# Reading a Nanobody Interface, One Mutation at a Time

The target is a DUF1499 domain-containing protein from the PVC group of bacteria; DUF marks a domain of unknown function. The binder is a nanobody, a single antibody domain that usually makes contact through three loops, CDR1 to CDR3. No structure or outcome here comes from an experiment: a model computes them all, so whether any of these designs binds is unknown.

The modelled site combines a loop, roughly S31 to R46, with a neighbouring stretch from S98 to H103. Much of the loop is small and apolar, with several alanines plus I40 and P42. Charge sits around it: D33, D35 and E99 are acidic, and R46 is basic. Residues in both proteins are numbered sequentially along the chain shown.

Target sequence: MCAQTFNSSRGVGLHDGRLTPCPSSPNCVCSQDADAAHAIAPLAFRGTAADAMRVLKQVLAGQPRVRVISETPNYLHAEFRTPLCRFVDDVEFLVMESEHVIHVRSASRVGYSDLGTNRRRVEALRREFAAVNR

Starting nanobody: QVQLQESGGGLVQAGGSLRLSCAAAGRIFSISLMGWFRQAPGKEREFVGTMDWGDGITYYADSVKGRFIISRDNAKNTVYLQMNSLKPEDTAVYYCAAYVVDASRGGSKYYWGQGTQVTVSS

Modelled complex:
Amino acid sequence: MCAQTFNSSRGVGLHDGRLTPCPSSPNCVCSQDADAAHAIAPLAFRGTAADAMRVLKQVLAGQPRVRVISETPNYLHAEFRTPLCRFVDDVEFLVMESEHVIHVRSASRVGYSDLGTNRRRVEALRREFAAVNR
Amino acid sequence: QVQLQESGGGLVQAGGSLRLSCAAAGRIFSISLMGWFRQAPGKEREFVGTMDWGDGITYYADSVKGRFIISRDNAKNTVYLQMNSLKPEDTAVYYCAAYVVDASRGGSKYYWGQGTQVTVSS
Repeated sequence: MCAQTFNSSRGVGLHDGRLTPCPSSPNCVCSQDADAAHAIAPLAFRGTAADAMRVLKQVLAGQPRVRVISETPNYLHAEFRTPLCRFVDDVEFLVMESEHVIHVRSASRVGYSDLGTNRRRVEALRREFAAVNR
Repeated sequence: QVQLQESGGGLVQAGGSLRLSCAAAGRIFSISLMGWFRQAPGKEREFVGTMDWGDGITYYADSVKGRFIISRDNAKNTVYLQMNSLKPEDTAVYYCAAYVVDASRGGSKYYWGQGTQVTVSS
């Protein structure tokens, strides 16, 4: 069923305060990656890091099939599941106060190509976040 | 590679105004975010404001909201900071910062300008 068929989340978590670089497969985007195949813009925000985290959780709570897995004052990991529960994507957010942005990573656990799903997800979240964080 | 060049800094009396400019130059690139930070002597660099280049929405630090206005000239890849009602505590080096996607060199990067001094005298 929708059980945790794939418990391991490749590269989830912070290493030296940074998101994990994307693997070579095209089913990952990360705002801290430099290469064009995986790069994506970070999110802009106003206010404090705490304000950014509060708004982010509000946006995620409004999304279907999303579960927040872990969070700290500046980091959040959520799972996004497809409607058929066959695939799980990991979405991570890192508030970086020195740049005043939210870095984001969105990656599929399985498969090779995501047909642009992770990139479209981040862009949709960007729009929802901006609508709330004005 | 992209370079950011600030201009418009200087000395101004409290209550006065200044307008800073920052232009992004380079080969094939697109701007995602572009804005301003500042650093006063002995303090950490702090956020002033930024613009999301996609939708034009601006974000400001509370200390400057209502007094500073970010605008752009999209055709010139230039962001502006109109600073009004200046106070001595606005004295700082102002840095332009941009998040840029450089398709020709395989990457996204956060670029910083060299900074321009703004001094507000009482």

In the starting pose, the binder's CDR3 runs along the target loop, with backbone hydrogen bonds from G106, G107 and S108. Y59 in CDR2 covers A44, F45 and R46, while Y110 reaches E99. Each trial changes the working design, which is replaced only when a variant is predicted to be better.

## 1. S108→N

What does a larger, polar side chain do at position 108 in CDR3?

Prediction: with S108→N, binding is unchanged, and the working design stays as it is. The binder's S108 pairs backbone to backbone with the target's A34. In the variant that pairing is gone, and N108 makes only light contact with S31, D33, A34, A39 and I40. Those scattered contacts may make up for the lost hydrogen bond, but the model doesn't settle the point.

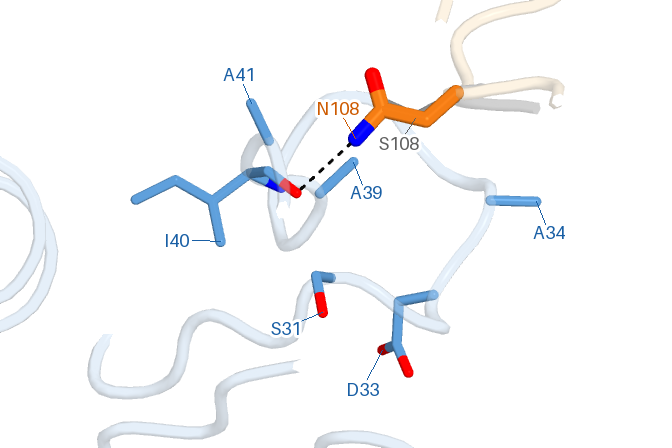
Close-up of S108→N, with the old side chain in gray, the new one in orange, and target residues S31, D33, A34, A39, I40 and A41 in blue. Only one of the repeated predictions is pictured each time, with dashes for its possible hydrogen bonds; some don't hold up in repeat predictions, and the text doesn't count them.

## 2. S32→A / D52→L

How does the nanobody respond when two polar residues, one in CDR1 and one in CDR2, both become apolar?

Prediction: S32→A / D52→L leaves binding about level, so neither mutation is carried forward. The binder's S32 only grazes the target's A41, and A32 does the same. At position 52, the aspartate sits loosely near R126, whereas L52 rests against A44. A weak contact between opposite charges is probably exchanged for a modest apolar one, with little net effect from the pair.

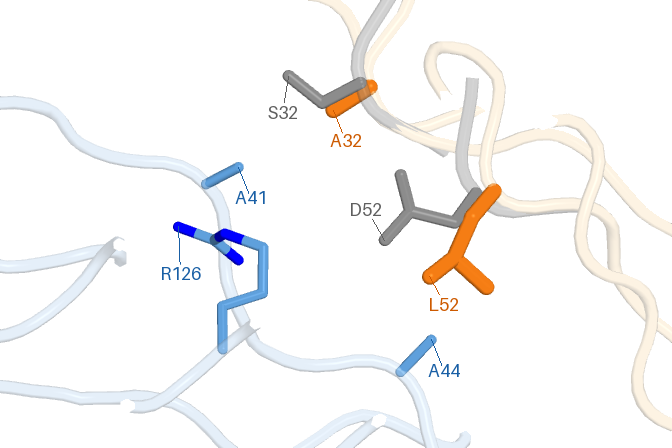
Close-up of S32→A / D52→L with target residues A41, A44 and R126.

## 3. Y59→N / G106→D

What if CDR2 loses an aromatic ring while CDR3 gains a negative charge?

Prediction: Y59→N / G106→D is expected to be a much weaker binder, and the working design is kept. Before the change, the binder's Y59 lies against the target's A44, F45 and R46, and G106 shares a backbone hydrogen bond with D35. Afterwards the model can't place the variant reliably. Losing the ring or setting an aspartate near the acidic D35 could each do harm, and this trial can't separate them.

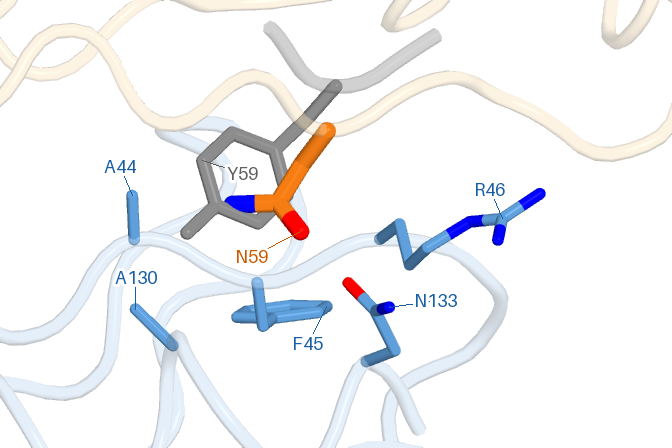
Close-up of Y59→N with target residues A44, F45, R46, A130 and N133.

## 4. L33→W

Can CDR1 take a much bulkier side chain at position 33?

Prediction: L33→W brings a large loss in binding, and the leucine remains. In the working design, the binder's L33 packs against the target's A44. With tryptophan there, the model no longer settles on a dependable arrangement. The likeliest reason is size: tryptophan is far larger than leucine and may not fit this spot.

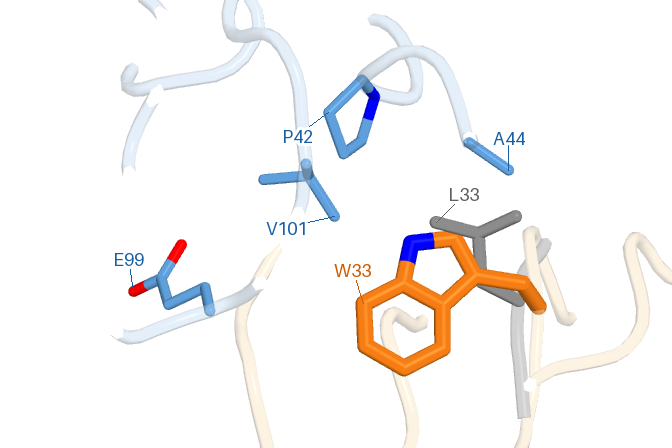
Close-up of L33→W, laid onto the earlier design's pose, with target residues P42, A44, E99 and V101.

## 5. Y59→E / S108→T

What follows from putting an acid at position 59 and adding a methyl group at position 108?

Prediction: binding is sharply reduced by Y59→E / S108→T, and the working design doesn't change. The binder's Y59 had covered A44, F45 and R46 on the target, and S108 had paired through its backbone with A34. Neither contact can be assigned with confidence in the variant. Glutamate has no ring to cover the apolar part of this patch, but with two mutations made together the blame can't yet be assigned.

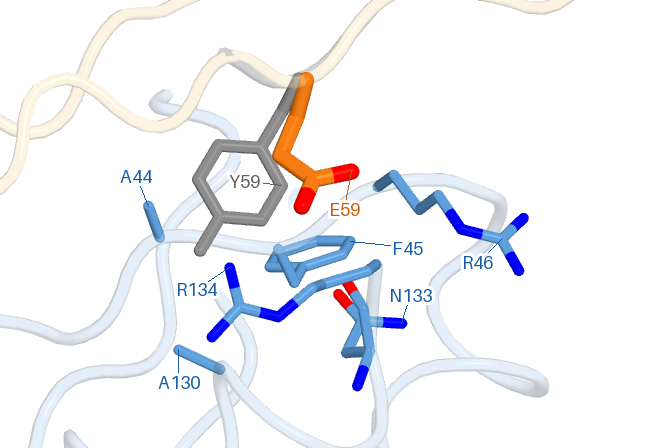
Close-up of Y59→E, laid onto the earlier design's pose, with target residues A44, F45, R46, A130, N133 and R134.

## 6. Y59→E

And if the glutamate at position 59 is tested alone?

Prediction: Y59→E by itself is still expected to be a far weaker binder, so Y59 stays. The same packing on the target's A44, F45 and R46 is at stake, and again no trustworthy pose emerges. This mutation is therefore enough to cause a large predicted loss, while the separate effect of S108→T remains unknown. Glutamate's charge might have suited R46, yet that evidently doesn't replace what the tyrosine provides.

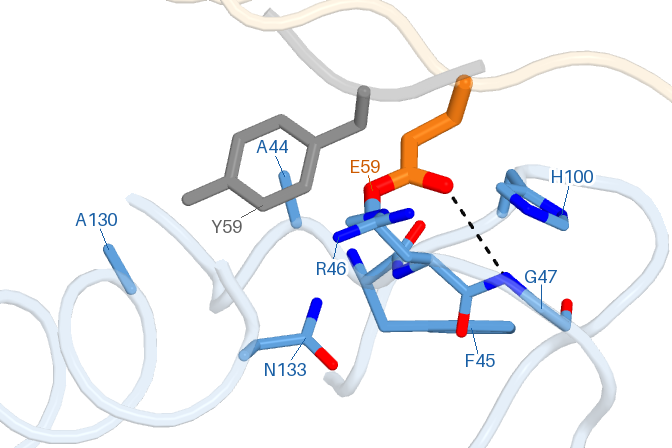
Close-up of Y59→E with target residues A44, F45, R46, G47, H100, A130 and N133.

## 7. Y110→W

Does a different aromatic residue suit position 110, near the end of CDR3?

Prediction: Y110→W improves binding, and W110 joins the working design. The binder's Y110 packs on the target's E99 and hydrogen-bonds to its backbone; W110 also packs there and keeps a hydrogen bond to E99. The pose shifts too. T58 gains a backbone hydrogen bond to R46 and V101 packs on A41, while F37 loses its packing on H100. Tryptophan's larger aromatic surface, still with a polar group, plausibly helps.

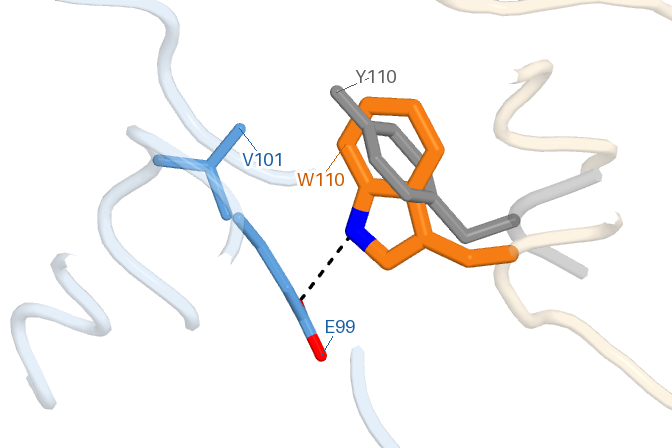
Close-up of Y110→W with target residues E99 and V101.

## 8. Y59→M

Could a flexible, apolar side chain do the tyrosine's job at position 59?

Prediction: with Y59→M, binding falls steeply, and the tyrosine is retained. The binder's Y59 still packs on A44, F45 and R46 of the target, but the methionine variant has no pose the model trusts. Methionine is apolar and fairly large, so greasiness alone seems insufficient. The aromatic ring, the hydroxyl or both may matter.

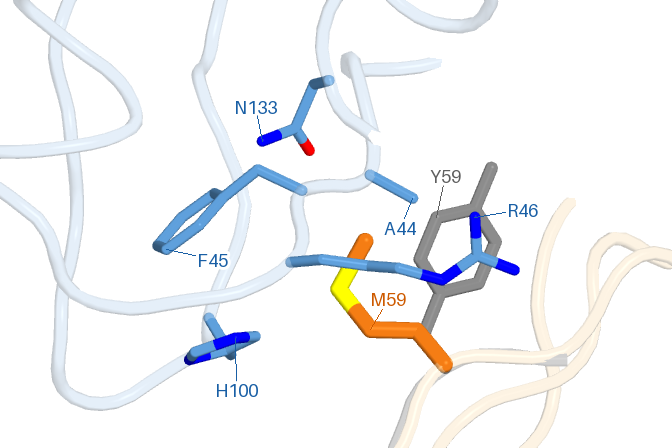
Close-up of Y59→M, laid onto the earlier design's pose, with target residues A44, F45, R46, H100 and N133.

## 9. D102→G / G107→N

What changes when CDR3 gives up an acidic side chain at one position and gains an amide at another?

Prediction: D102→G / G107→N is expected to be a stronger binder, and both mutations enter the working design. The binder's D102 packs on the target's A36; G102 only skims A34, D35, A36 and A39. N107 does more than the glycine it replaces, packing on D33 and A34 while its side chain hydrogen-bonds to the backbone of D33. The side chain of S108 also gains a hydrogen bond to A34's backbone, though L33 no longer packs on A44. Removing a negative charge near D35 may help as well, but the two effects aren't separated.

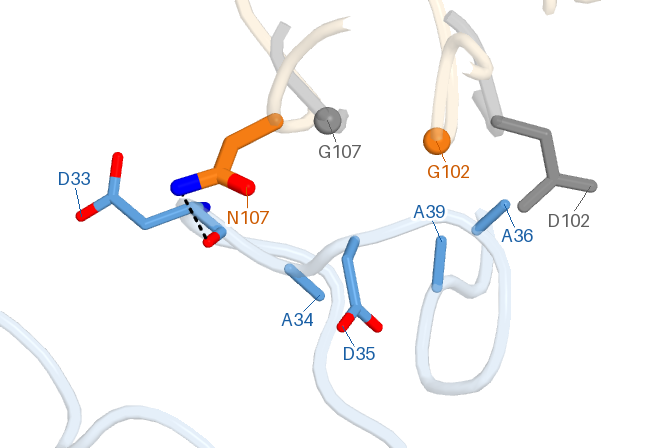
Close-up of D102→G / G107→N with target residues D33, A34, D35, A36 and A39.

## 10. V101→L

What does a slightly longer apolar side chain do at position 101?

Prediction: V101→L gives a further gain in binding, and L101 is carried forward. The binder's V101 packs on the target's A39, I40 and A41, whereas L101 packs chiefly on I40. The contact list actually gets shorter, so it doesn't explain the improvement. Leucine's extra apolar bulk beside I40 is a reasonable guess, no more.

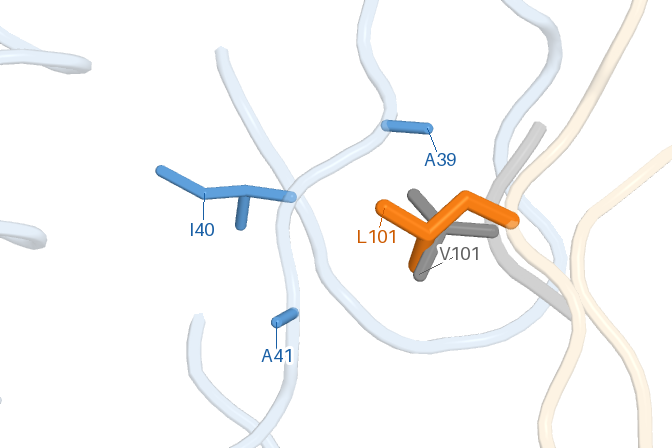
Close-up of V101→L with target residues A39, I40 and A41.

## 11. G102→D / W110→L

How does the design fare with an aspartate back at position 102 and a leucine at position 110?

Prediction: G102→D / W110→L causes a large loss, and the working design is unchanged. The binder's D102 finds no steady partner on the target. L110 still packs on E99 but lacks tryptophan's hydrogen bond, and those from T58 to R46 and from N107 to D33 disappear as well. New packing by L33 on A44, F37 on H100 and I57 on R134 doesn't compensate. Leucine can't form a side-chain hydrogen bond, which may contribute, but the two mutations share the result.

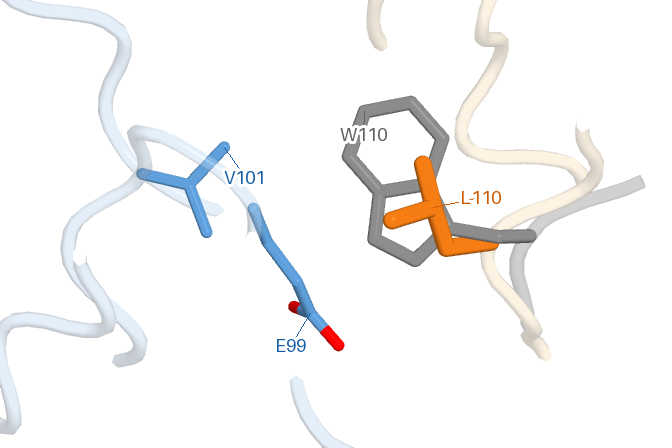
Close-up of W110→L with target residues E99 and V101.

## 12. S32→M

Can a long apolar side chain at position 32 make use of the alanine-rich loop?

Prediction: S32→M leaves binding unchanged, and S32 remains. The binder's serine had only brushed A41 and P42, while M32 packs on the target's A39, I40 and A41. L33 also reaches P42, F37 regains H100, and D62 forms a salt bridge with R46. Against that, T58 loses its hydrogen bond to R46 and L101 its packing on I40. The new contacts appear to replace old ones rather than add to them.

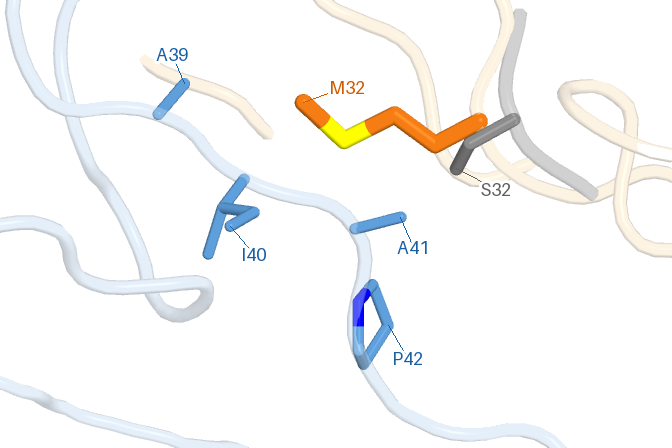
Close-up of S32→M with target residues A39, I40, A41 and P42.

## 13. L101→A

What if the side chain at position 101 is cut back to a single methyl group?

Prediction: L101→A is expected to be a much weaker binder, and the leucine is kept. The binder's L101 packs on the target's I40; A101 merely touches A39. The pose moves, and N107 loses both its hydrogen bond to D33 and its packing on D33 and A34. Alanine probably offers too little apolar surface to hold this part of CDR3 in place.

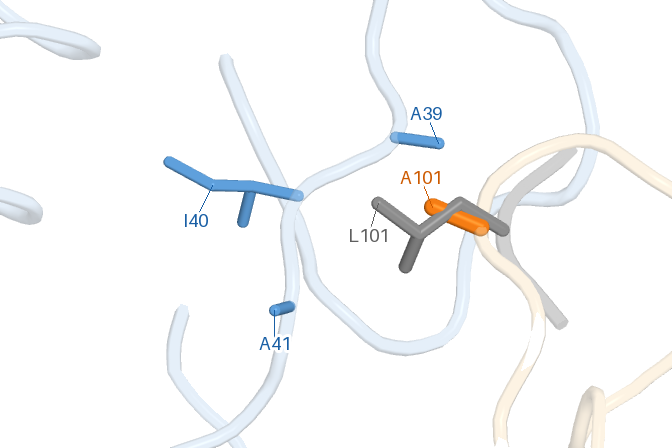
Close-up of L101→A with target residues A39, I40 and A41.

## 14. L33→G

Does position 33 need a side chain at all?

Prediction: L33→G greatly reduces binding, so L33 stays. By this stage, the binder's leucine makes only light contact with P42, A44 and V101 on the target, yet the model finds no reliable pose without it. Those contacts alone don't account for so large a drop. Glycine's added flexibility in CDR1 may be part of the cause.

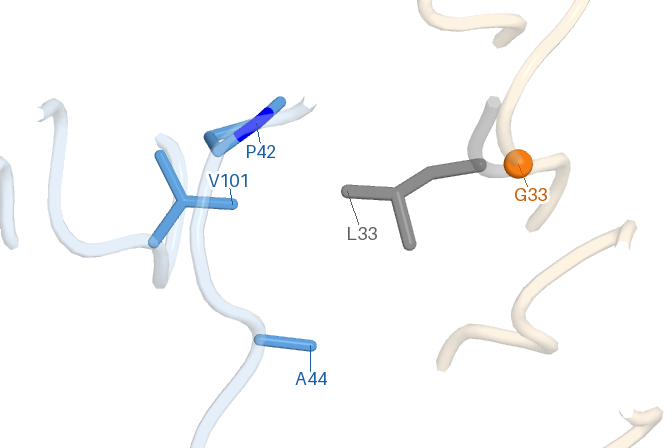
Close-up of L33→G, laid onto the earlier design's pose, with target residues P42, A44 and V101.

## 15. I57→L

Does the shape of an apolar side chain matter at position 57 in CDR2?

Prediction: I57→L makes no real difference to binding, and I57 is retained. The binder's isoleucine lightly touches the target's R46, and the leucine lightly touches A130 instead. The two side chains are equally apolar and close in size, which fits the flat result.

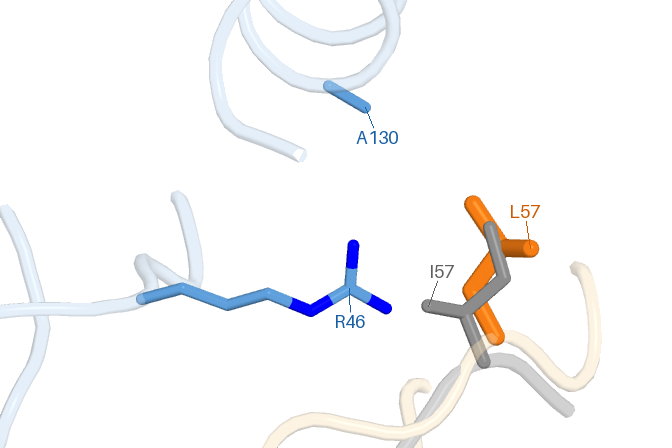
Close-up of I57→L with target residues R46 and A130.

## The design that emerges

The best design carries D102→G, G107→N, V101→L and Y110→W, and is predicted to bind far better than the starting nanobody.

Final nanobody: QVQLQESGGGLVQAGGSLRLSCAAAGRIFSISLMGWFRQAPGKEREFVGTMDWGDGITYYADSVKGRFIISRDNAKNTVYLQMNSLKPEDTAVYYCAAYVLGASRGNSKWYWGQGTQVTVSS

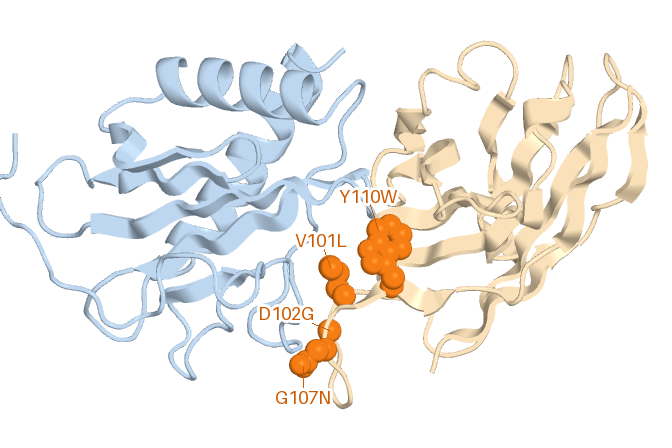
The whole final complex, with the target in pale blue, the binder in pale orange, and the side chains that differ from the start as orange spheres.

## What this target wants from a binder

The predictions favor a tyrosine at position 59, over A44, F45 and R46. Glutamate and methionine each fail there alone, and asparagine fails alongside another mutation. Position 110 wants an aromatic residue that can also hydrogen-bond to E99, with tryptophan ahead of tyrosine. Leucine does badly there, though only in company with G102→D.

Position 101 calls for apolar bulk near I40: leucine is preferred to valine, and alanine is costly. Position 33 favors leucine over both the much larger tryptophan and the bare glycine. Asparagine at 107 looks useful for reaching D33, but its gain arrived together with D102→G, so its own share is uncertain.

Positions 32 and 57 seem tolerant of the changes tried, as does 108 toward asparagine. Y99, F37 and F47 also touch the target in the final pose, but were never varied, so their importance is untested. The main things to avoid are losing the ring at 59 and trimming 101 or 33. Extra acid beside D35 is a reasonable worry too, though no trial isolates it.